# Shaping a minibinder against a TrpR-like protein

The starting design is a 64-residue minibinder with three helices, modelled against the TrpR-like protein YerC/YecD from Candidatus Daviesbacteria. Every structure and outcome here is a computer prediction, and no binding has been tested experimentally.

Target sequence: MTKLSSIPVHAKRMGIFISNLWNAITLIENRDETANFFRALLTPTEIRMMAKRVQIAKMLLEGYKYEDIRNFIRVTDRTISSVNNQLQFGEGSYVKTIERLIKIEIKQQERLEGKSSILDTGPYTGKGTSEWLLGKVAAKGLNYLKRKSVITDIKESSK

Starting design: GDDDFDENNEDDRFDALMMLLFYMAATMKSGMSPEEQWLSFKDFLRENGYHKALEYVESLEEDS

A model of the two together, with the target as the first chain:
């Protein structure tokens, strides 16, 4: 057991600071507050790096190989490996969160396909060389969820 | 051990910080205080040979 009396004062502060960060994030109530909070807290570059790592996590769960992830996101294998390790931490909470993002993305894509004019007028769709890749990512997310459902059904029926 | 860590590389620094945040979140139910979690993370880096990442993480403690 680590004795608190032997912990340097500045090390005690770092644990408290990180705990406060968790509390601040937990108090955020909506997407607008989330965007404002992170834009105030992080530089634009840091936000991009965080967003890339969330996308890497999604692609890893969807079964993309490292080569495909590198081509889509322009990251190194070391970063991809780091994200893969993060998916192994804990009780699978991060995996569950990413699965929720995959489901949301699929639903949003279905709605946008019903309103195709919105996709056609977006600035990124007008310039996006990776729009077809984004469509493939959504399809991969659907395939991942289907594979997970089949595995669950197999385990249930094998009782 | 990962001696490949380069503290001058922006992605390596960010990866270390993300590992810290995931470790702190993963150990919230351990019964450890936040301070104990922080020390446990440094021990995790040391025990697994992430010595350069440990040096970087420790430099963050020197807020003035």
């Amino acid at each position: 057991m680590t004795k608190l009396s032997s912990i340097p004062v500045h090390a005690k502060r770092m644990g408290i600071f990180i705990s406060n960060l968790w509390n601040a994030i937990t108090l955020i109530e909506n997407r607008d507050e989330t965007a404002n909070f992170f834009r105030a807290l992080l530089t634009p570059t840091e936000i991009r790096m965080m967003a890339k790592r969330v996308q890497i996590a999604k692609m890893l769960l969807e079964g993309y190989k490292y080569e495909d992830i590198r081509n889509f996101i322009r990251v190194t294998d070391r970063t991809i490996s780091s994200v893969n390790n993060q998916l192994q931490f804990g009780e699978g909470s991060y995996v569950k969160t990413i699965e929720r993002l995959i489901k949301i993305e699929i639903k949003q894509q279905e709605r946008l396909e019903g309103k195709s004019s919105i996709l056609d007028t977006g600035p990124y769709t007008g310039k996006g060389t990776s729009e077809w890749l984004l469509g493939k990512v959504a399809a991969k997310g659907l395939n991942y969820l289907k594979r997970k459902s089949v595995i669950t059904d197999i385990k249930e029926s094998s009782k | 051990g990962d001696d490949d860590f380069d503290e001058n590389n922006e992605d390596d620094r960010f990866d270390a910080l993300m590992m810290l945040l995931f470790y702190m979140a993963a150990t919230m139910k351990s019964g450890m205080s936040p301070e104990e979690q922080w020390l446990s993370f440094k021990d995790f880096l040391r025990e697994n040979g992430y010595h350069k990442a440990l040096e970087y993480v420790e430099s963050l403690e020197e807020d003035s």

Helix 1 supplies most of the interface. Its acidic beginning and the preceding loop pair with target R53 and R78, while binder F14 lies against target E46, M49, M50 and R53. Further along, nonpolar side chains meet target I18, W22, F89 and Y94. Helices 2 and 3 reach the target's first helix.

Each candidate is made from the running best and compared with it. Residues belong to the binder unless marked as the target's.

## Helix 1 and its surroundings

What does D11E/A53K/S64A do to the starting design? It ranks better and becomes the running best. D11 bonded to target R53, whereas the longer E11 rests on target M49 and hydrogen-bonds to target T79. K53 makes no lasting contact and A64 only grazes target H10. The extra reach at position 11 may help, but its effect is not isolated.

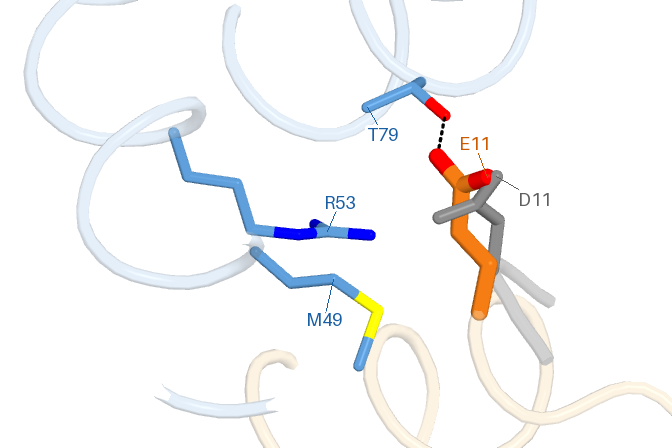
D11E beside target M49, R53 and T79, with the old side chain gray, the new one orange and target residues blue. Throughout, dashed lines are the polar contacts of just the one model drawn; the description keeps to bonds found in a majority of the models.

How does L20E/Y50F fare? It ranks worse, with no reliable placement on the target. L20 lay against target I18, and Y50, in a loop, brushed target N85. A charge beside nonpolar isoleucine is a plausible cause, though the tyrosine's lost hydroxyl could also matter.

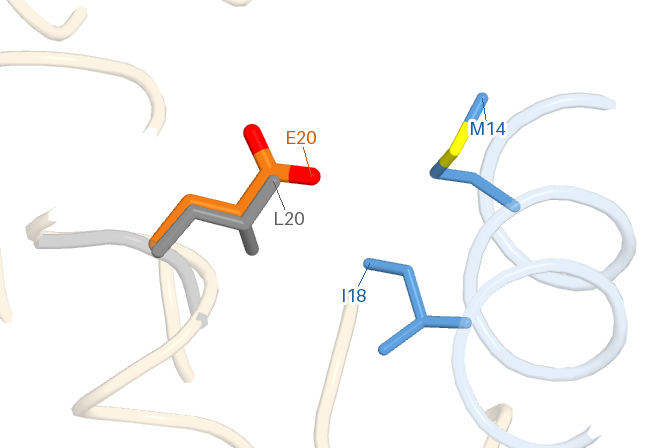
L20E near target M14 and I18.

What follows from E10D/M28P? This candidate ranks worse, and its binding pose is uncertain. E10 touched target M49 near the like-charged target E46, and loop residue M28 covered target W22. Aspartate keeps the charge with less reach, while proline constrains the backbone, so either could disturb the fit.

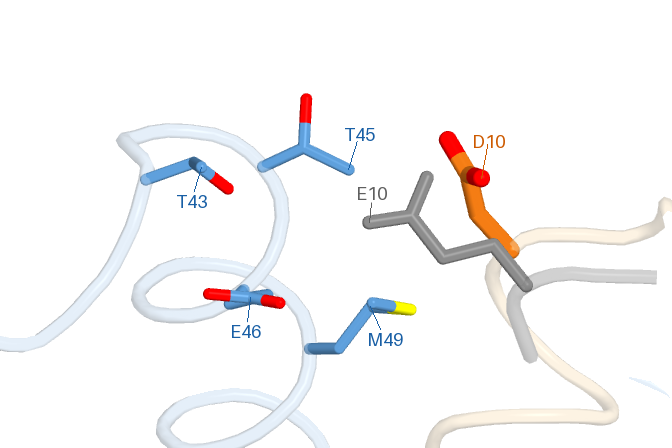
E10D with target T45, E46 and M49.

And L21F/L39M? The pair ranks worse, yielding no dependable complex. L21 met target W22, and L39 in helix 2 met target I7. Both replacements stay hydrophobic, which suggests that shape matters at one or both sites.

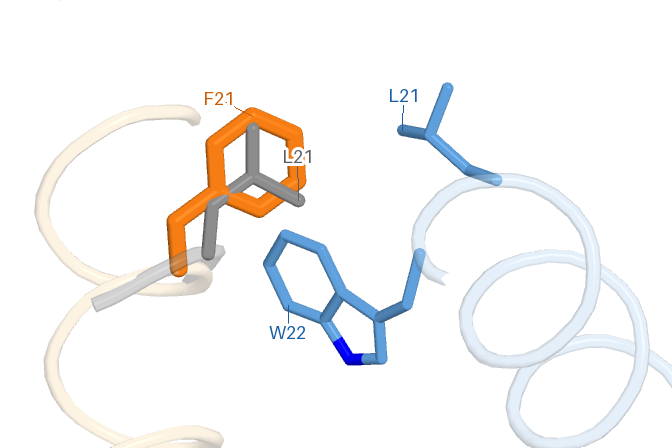
L21F beside target L21 and W22.

## The middle of helix 1 and its neighbours

Where does F14M/E62K land? It ranks better and is carried forward. M14 keeps the phenylalanine's contacts with target E46, M49, M50 and R53, while position 62 still only skims target H10. E11 gains a backbone hydrogen bond with target R53, and L39 and E61 add contacts. Flexible methionine may settle more easily than a ring, although K62 could contribute.

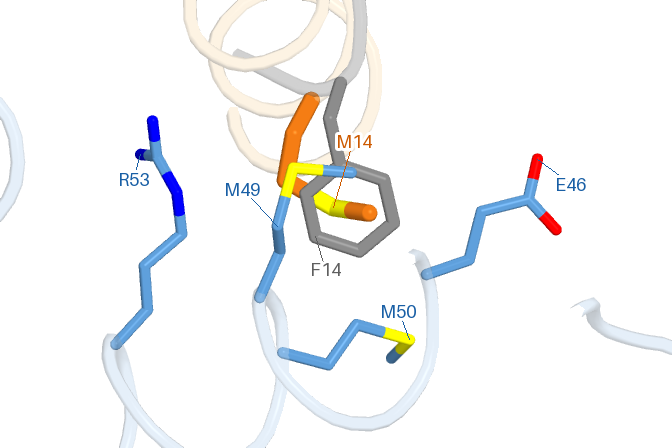
F14M among target E46, M49, M50 and R53.

What comes of D12E/L60F? It ranks far worse and cannot be placed with confidence. D12 formed a salt bridge with target R78, and L60 in helix 3 lightly touched target M14. Both side chains grow, perhaps upsetting the spacing.

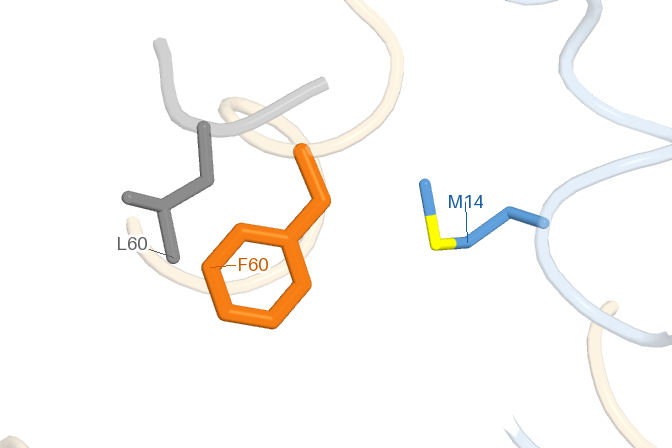
L60F near target M14.

How does F22M/E35G compare? The candidate ranks better, making it the running best. M22 retains target Q86 and Y94 and also reaches target F89. In helix 2, glycine gives up the glutamate's contact with target K12, and neighbouring E36 now meets target I7. Removing a side chain may let this helix sit closer, but neither mutation can take sole credit.

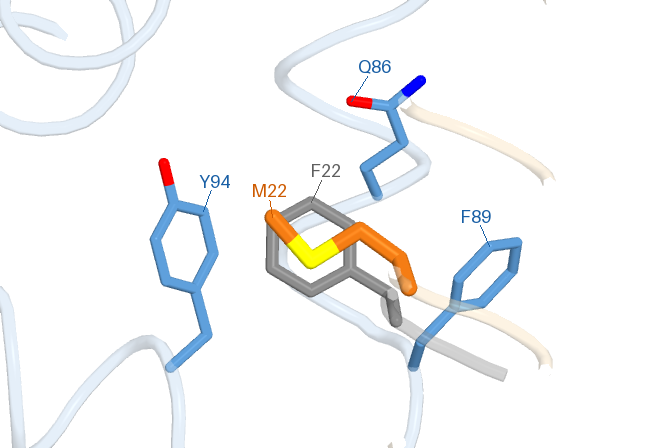
F22M with target Q86, F89 and Y94.

What happens with E10L/D15E/F44D? It ranks far worse. L10 adds contact with target E46, but E15 loses the aspartate's salt bridge to target R53, keeping its hydrogen bond to target S82. D44 puts a charge where a ring met target F89, and M14 loses target M49 and R53. The broken bridge and the charge beside an aromatic ring are both plausible costs.

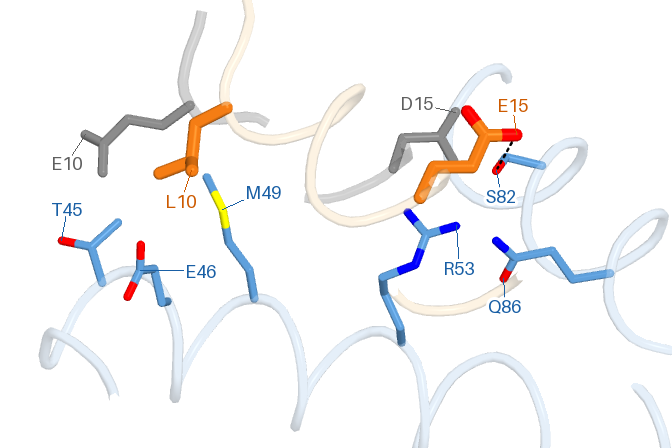
D15E and E10L near target E46, M49, R53 and S82.

How about D4A/E36S? Its rank is about the same, so the running best stays. A4 touches target R78 without the former salt bridge, and S36 loosens the contact with target I7. These interactions seem dispensable, unless a new bridge from K29 to target E91 compensates.

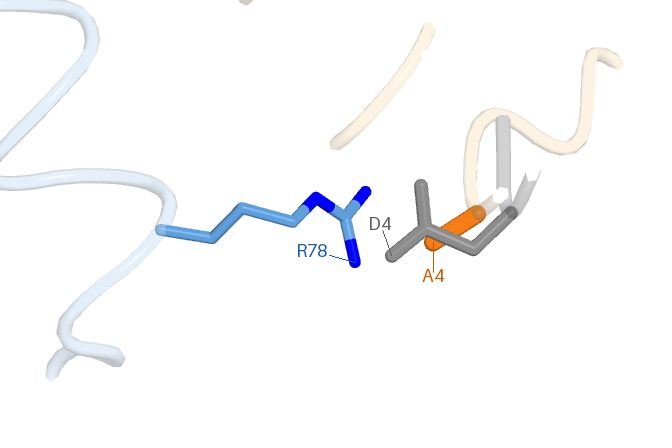
D4A beside target R78.

What is the result of M14Y/E36I? This pair ranks far worse. Y14 keeps the methionine's other partners but loses target M50. I36 still meets target I7, while L39 no longer does. A rigid ring with a polar tip may fit poorly beside the target's methionines, though I36 may share the blame.

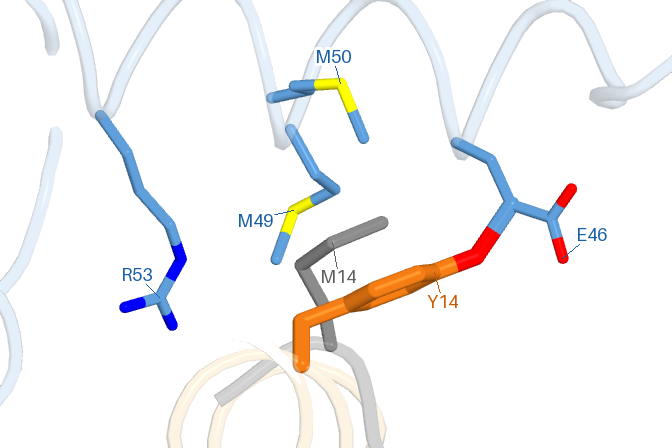
M14Y among target E46, M49, M50 and R53.

## Helices 1 and 2 across the target's surface

How does L20P/W38Y do? It ranks far worse. Y38 keeps the tryptophan's contacts with target A11 and M14 and adds target G15 and I18, while position 20 still only grazes target I18. However, E11 and M14 lose their interactions with target R53. Proline lacks the backbone NH that helices rely on, so it may distort helix 1.

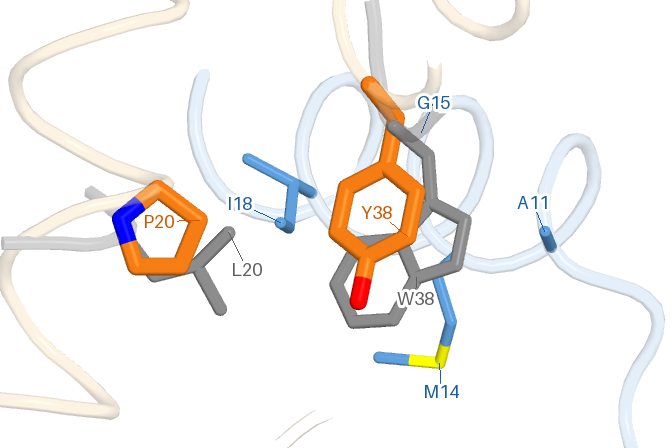
W38Y and L20P near target A11, M14, G15 and I18.

What does M14L/P34S bring? The candidate ranks worse. L14 holds target M49 and M50 but loses target E46 and R53, and E11 also lets go of that arginine. S34 trades the proline's contact with target S19 for a hydrogen bond to the backbone of target G15. Branched leucine may lack the reach to span the site at position 14.

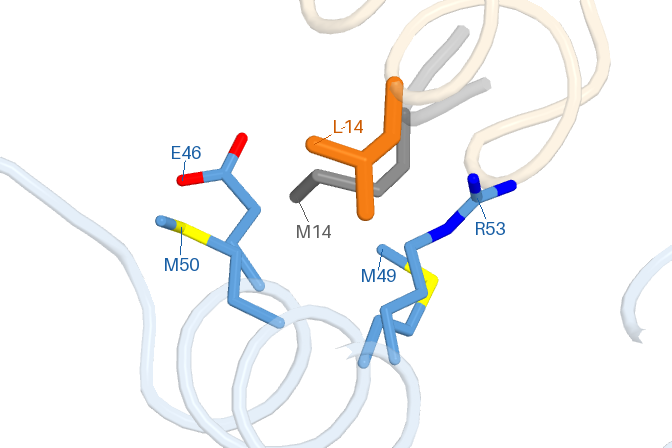
M14L with target E46, M49, M50 and R53.

And L20T/A25S/E36D? The ranking is essentially unchanged, and these mutations are not kept. T20 grazes target I18 as leucine did, S25 loosens contact with target W22, and D36 exchanges target I7 for a salt bridge with target K12. Gains and losses may cancel.

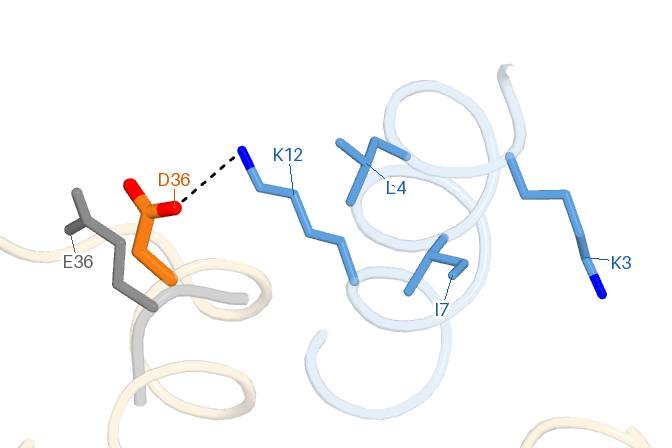
E36D near target I7 and K12.

Where does D12E/M19R rank? Far worse, and the binder shifts on the target. E12 keeps the bridge to target R78, but R19 abandons the methionine's contact with target F89 to hydrogen-bond with target S82. D4 loses its bridge, and M22 also loses target F89. A charge in this nonpolar stretch may drive the shift, although D12E has now appeared in two unfavorable candidates.

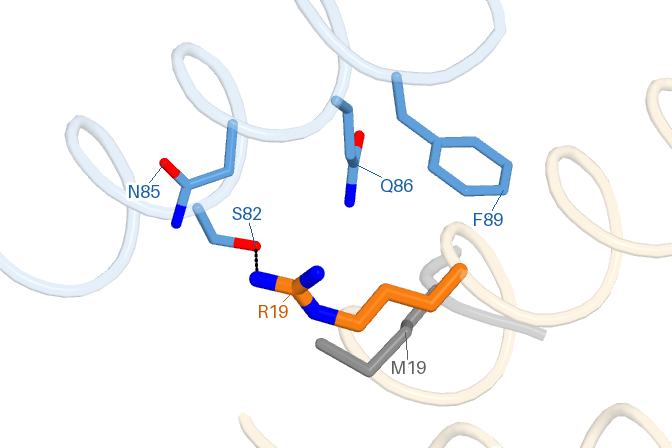
M19R near target S82, Q86 and F89.

What about E10T/L39M/F44V? This one ranks far worse. T10 still touches target M49, V44 still touches target F89, and M39 moves from target I7 to target P8 while keeping target A11. Such modest contact changes do not explain the drop, though valine offers less surface than a ring.

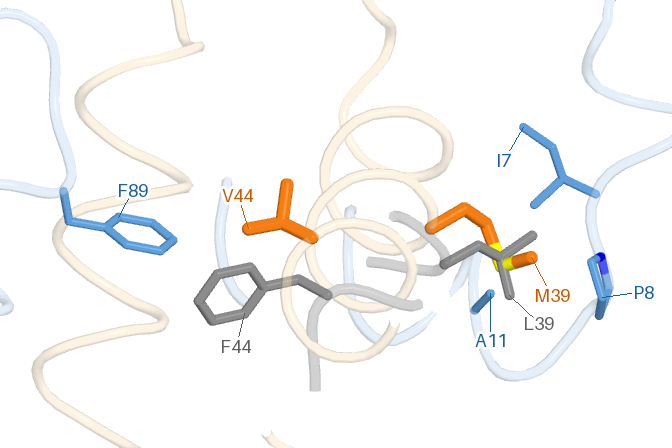
L39M and F44V with target I7, P8, A11 and F89.

## The aromatic patch and the ends of helix 1

How does M22F/F44Y turn out? It ranks better and takes over as the running best. The restored F22 meets target Q86 and Y94 but gives up target F89, which Y44 touches just as F44 did. E11 loses its backbone hydrogen bond with target R53. The contacts do not account for the gain, but methionine is evidently not required at position 22.

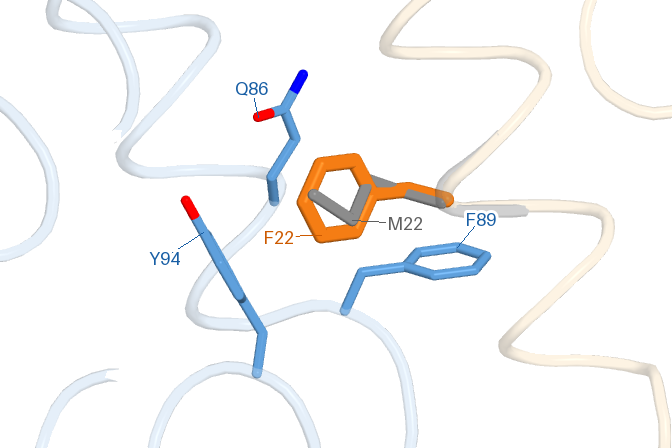
M22F beside target Q86, F89 and Y94.

What changes with E10R/E11N? The candidate ranks about level, leaving the running best in place. R10 keeps target M49 and adds target T45, while N11 swaps contact with target M49 for hydrogen bonds to target R53 and T79. Negative charge appears unnecessary at these two positions.

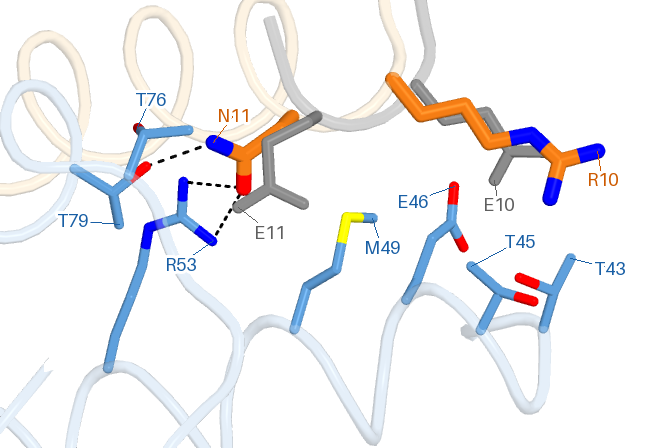
E11N and E10R near target T45, M49, R53 and T79.

What becomes of L20V/L21K/E61D? It ranks far worse, without a trustworthy pose. L20 had brushed target I18, L21 lay on target W22, and E61 reached target H10 and M14. Lysine puts a charge in a nonpolar contact and aspartate shortens the reach of helix 3, so either may be responsible, and valine is also a weaker helix former than leucine.

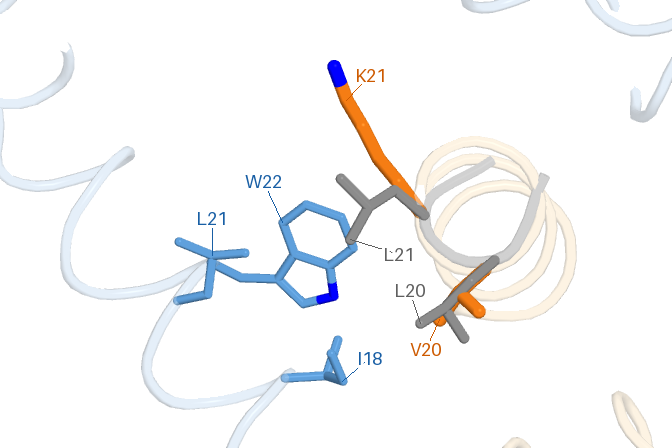
L21K and L20V, laid onto the earlier design's pose, near target I18, L21 and W22.

How does E10S/F22T perform? It ranks worse. S10 keeps little of the glutamate's contact with target M49. T22 retains target Q86 and Y94 and adds target F89, but both new side chains are small and probably bury less surface.

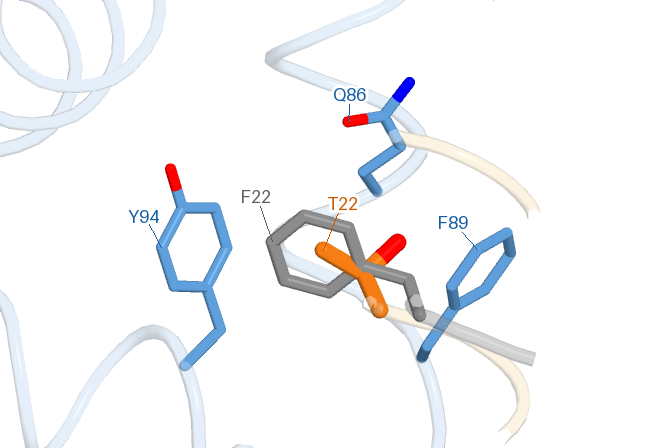
F22T with target Q86, F89 and Y94.

## The whole interface

The overall best is the M22F/F44Y candidate, which ranks far better than the start and has a confidently predicted interface. It carries D11E/F14M/E35G/F44Y/A53K/E62K/S64A, with position 22 back to phenylalanine.

Final design: GDDDFDENNEEDRMDALMMLLFYMAATMKSGMSPGEQWLSFKDYLRENGYHKKLEYVESLEKDA

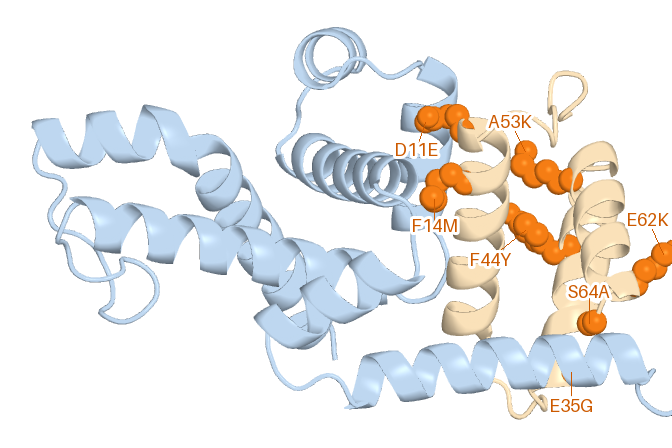
The final complex, with the target pale blue, the binder pale orange and side chains that differ from the start as orange spheres.

Because the mutations came in groups, preferences at single positions remain inferences. The predictions favor a long, flexible methionine at binder position 14, spanning target E46, M49, M50 and R53. Around it, they favor aspartates at 12 and 15, paired with target R78 and R53, and a long side chain at 10 against target M49. Positions 4, 11 and 36 allow some variation.

Elsewhere the predictions favor mostly nonpolar coverage: L21 and M28 on target W22, phenylalanine or methionine at 22 against target Q86 and Y94, and an aromatic ring at 44 against target F89. The best design also keeps W38 and L39 along the target's first helix and the loop before it, with a small glycine at 35.

They argue against proline within helix 1, charges at 19, 20, 21 or 44, lengthening the aspartates at 12 and 15, and replacing L39 with methionine. Added contacts alone do not reliably improve the rank.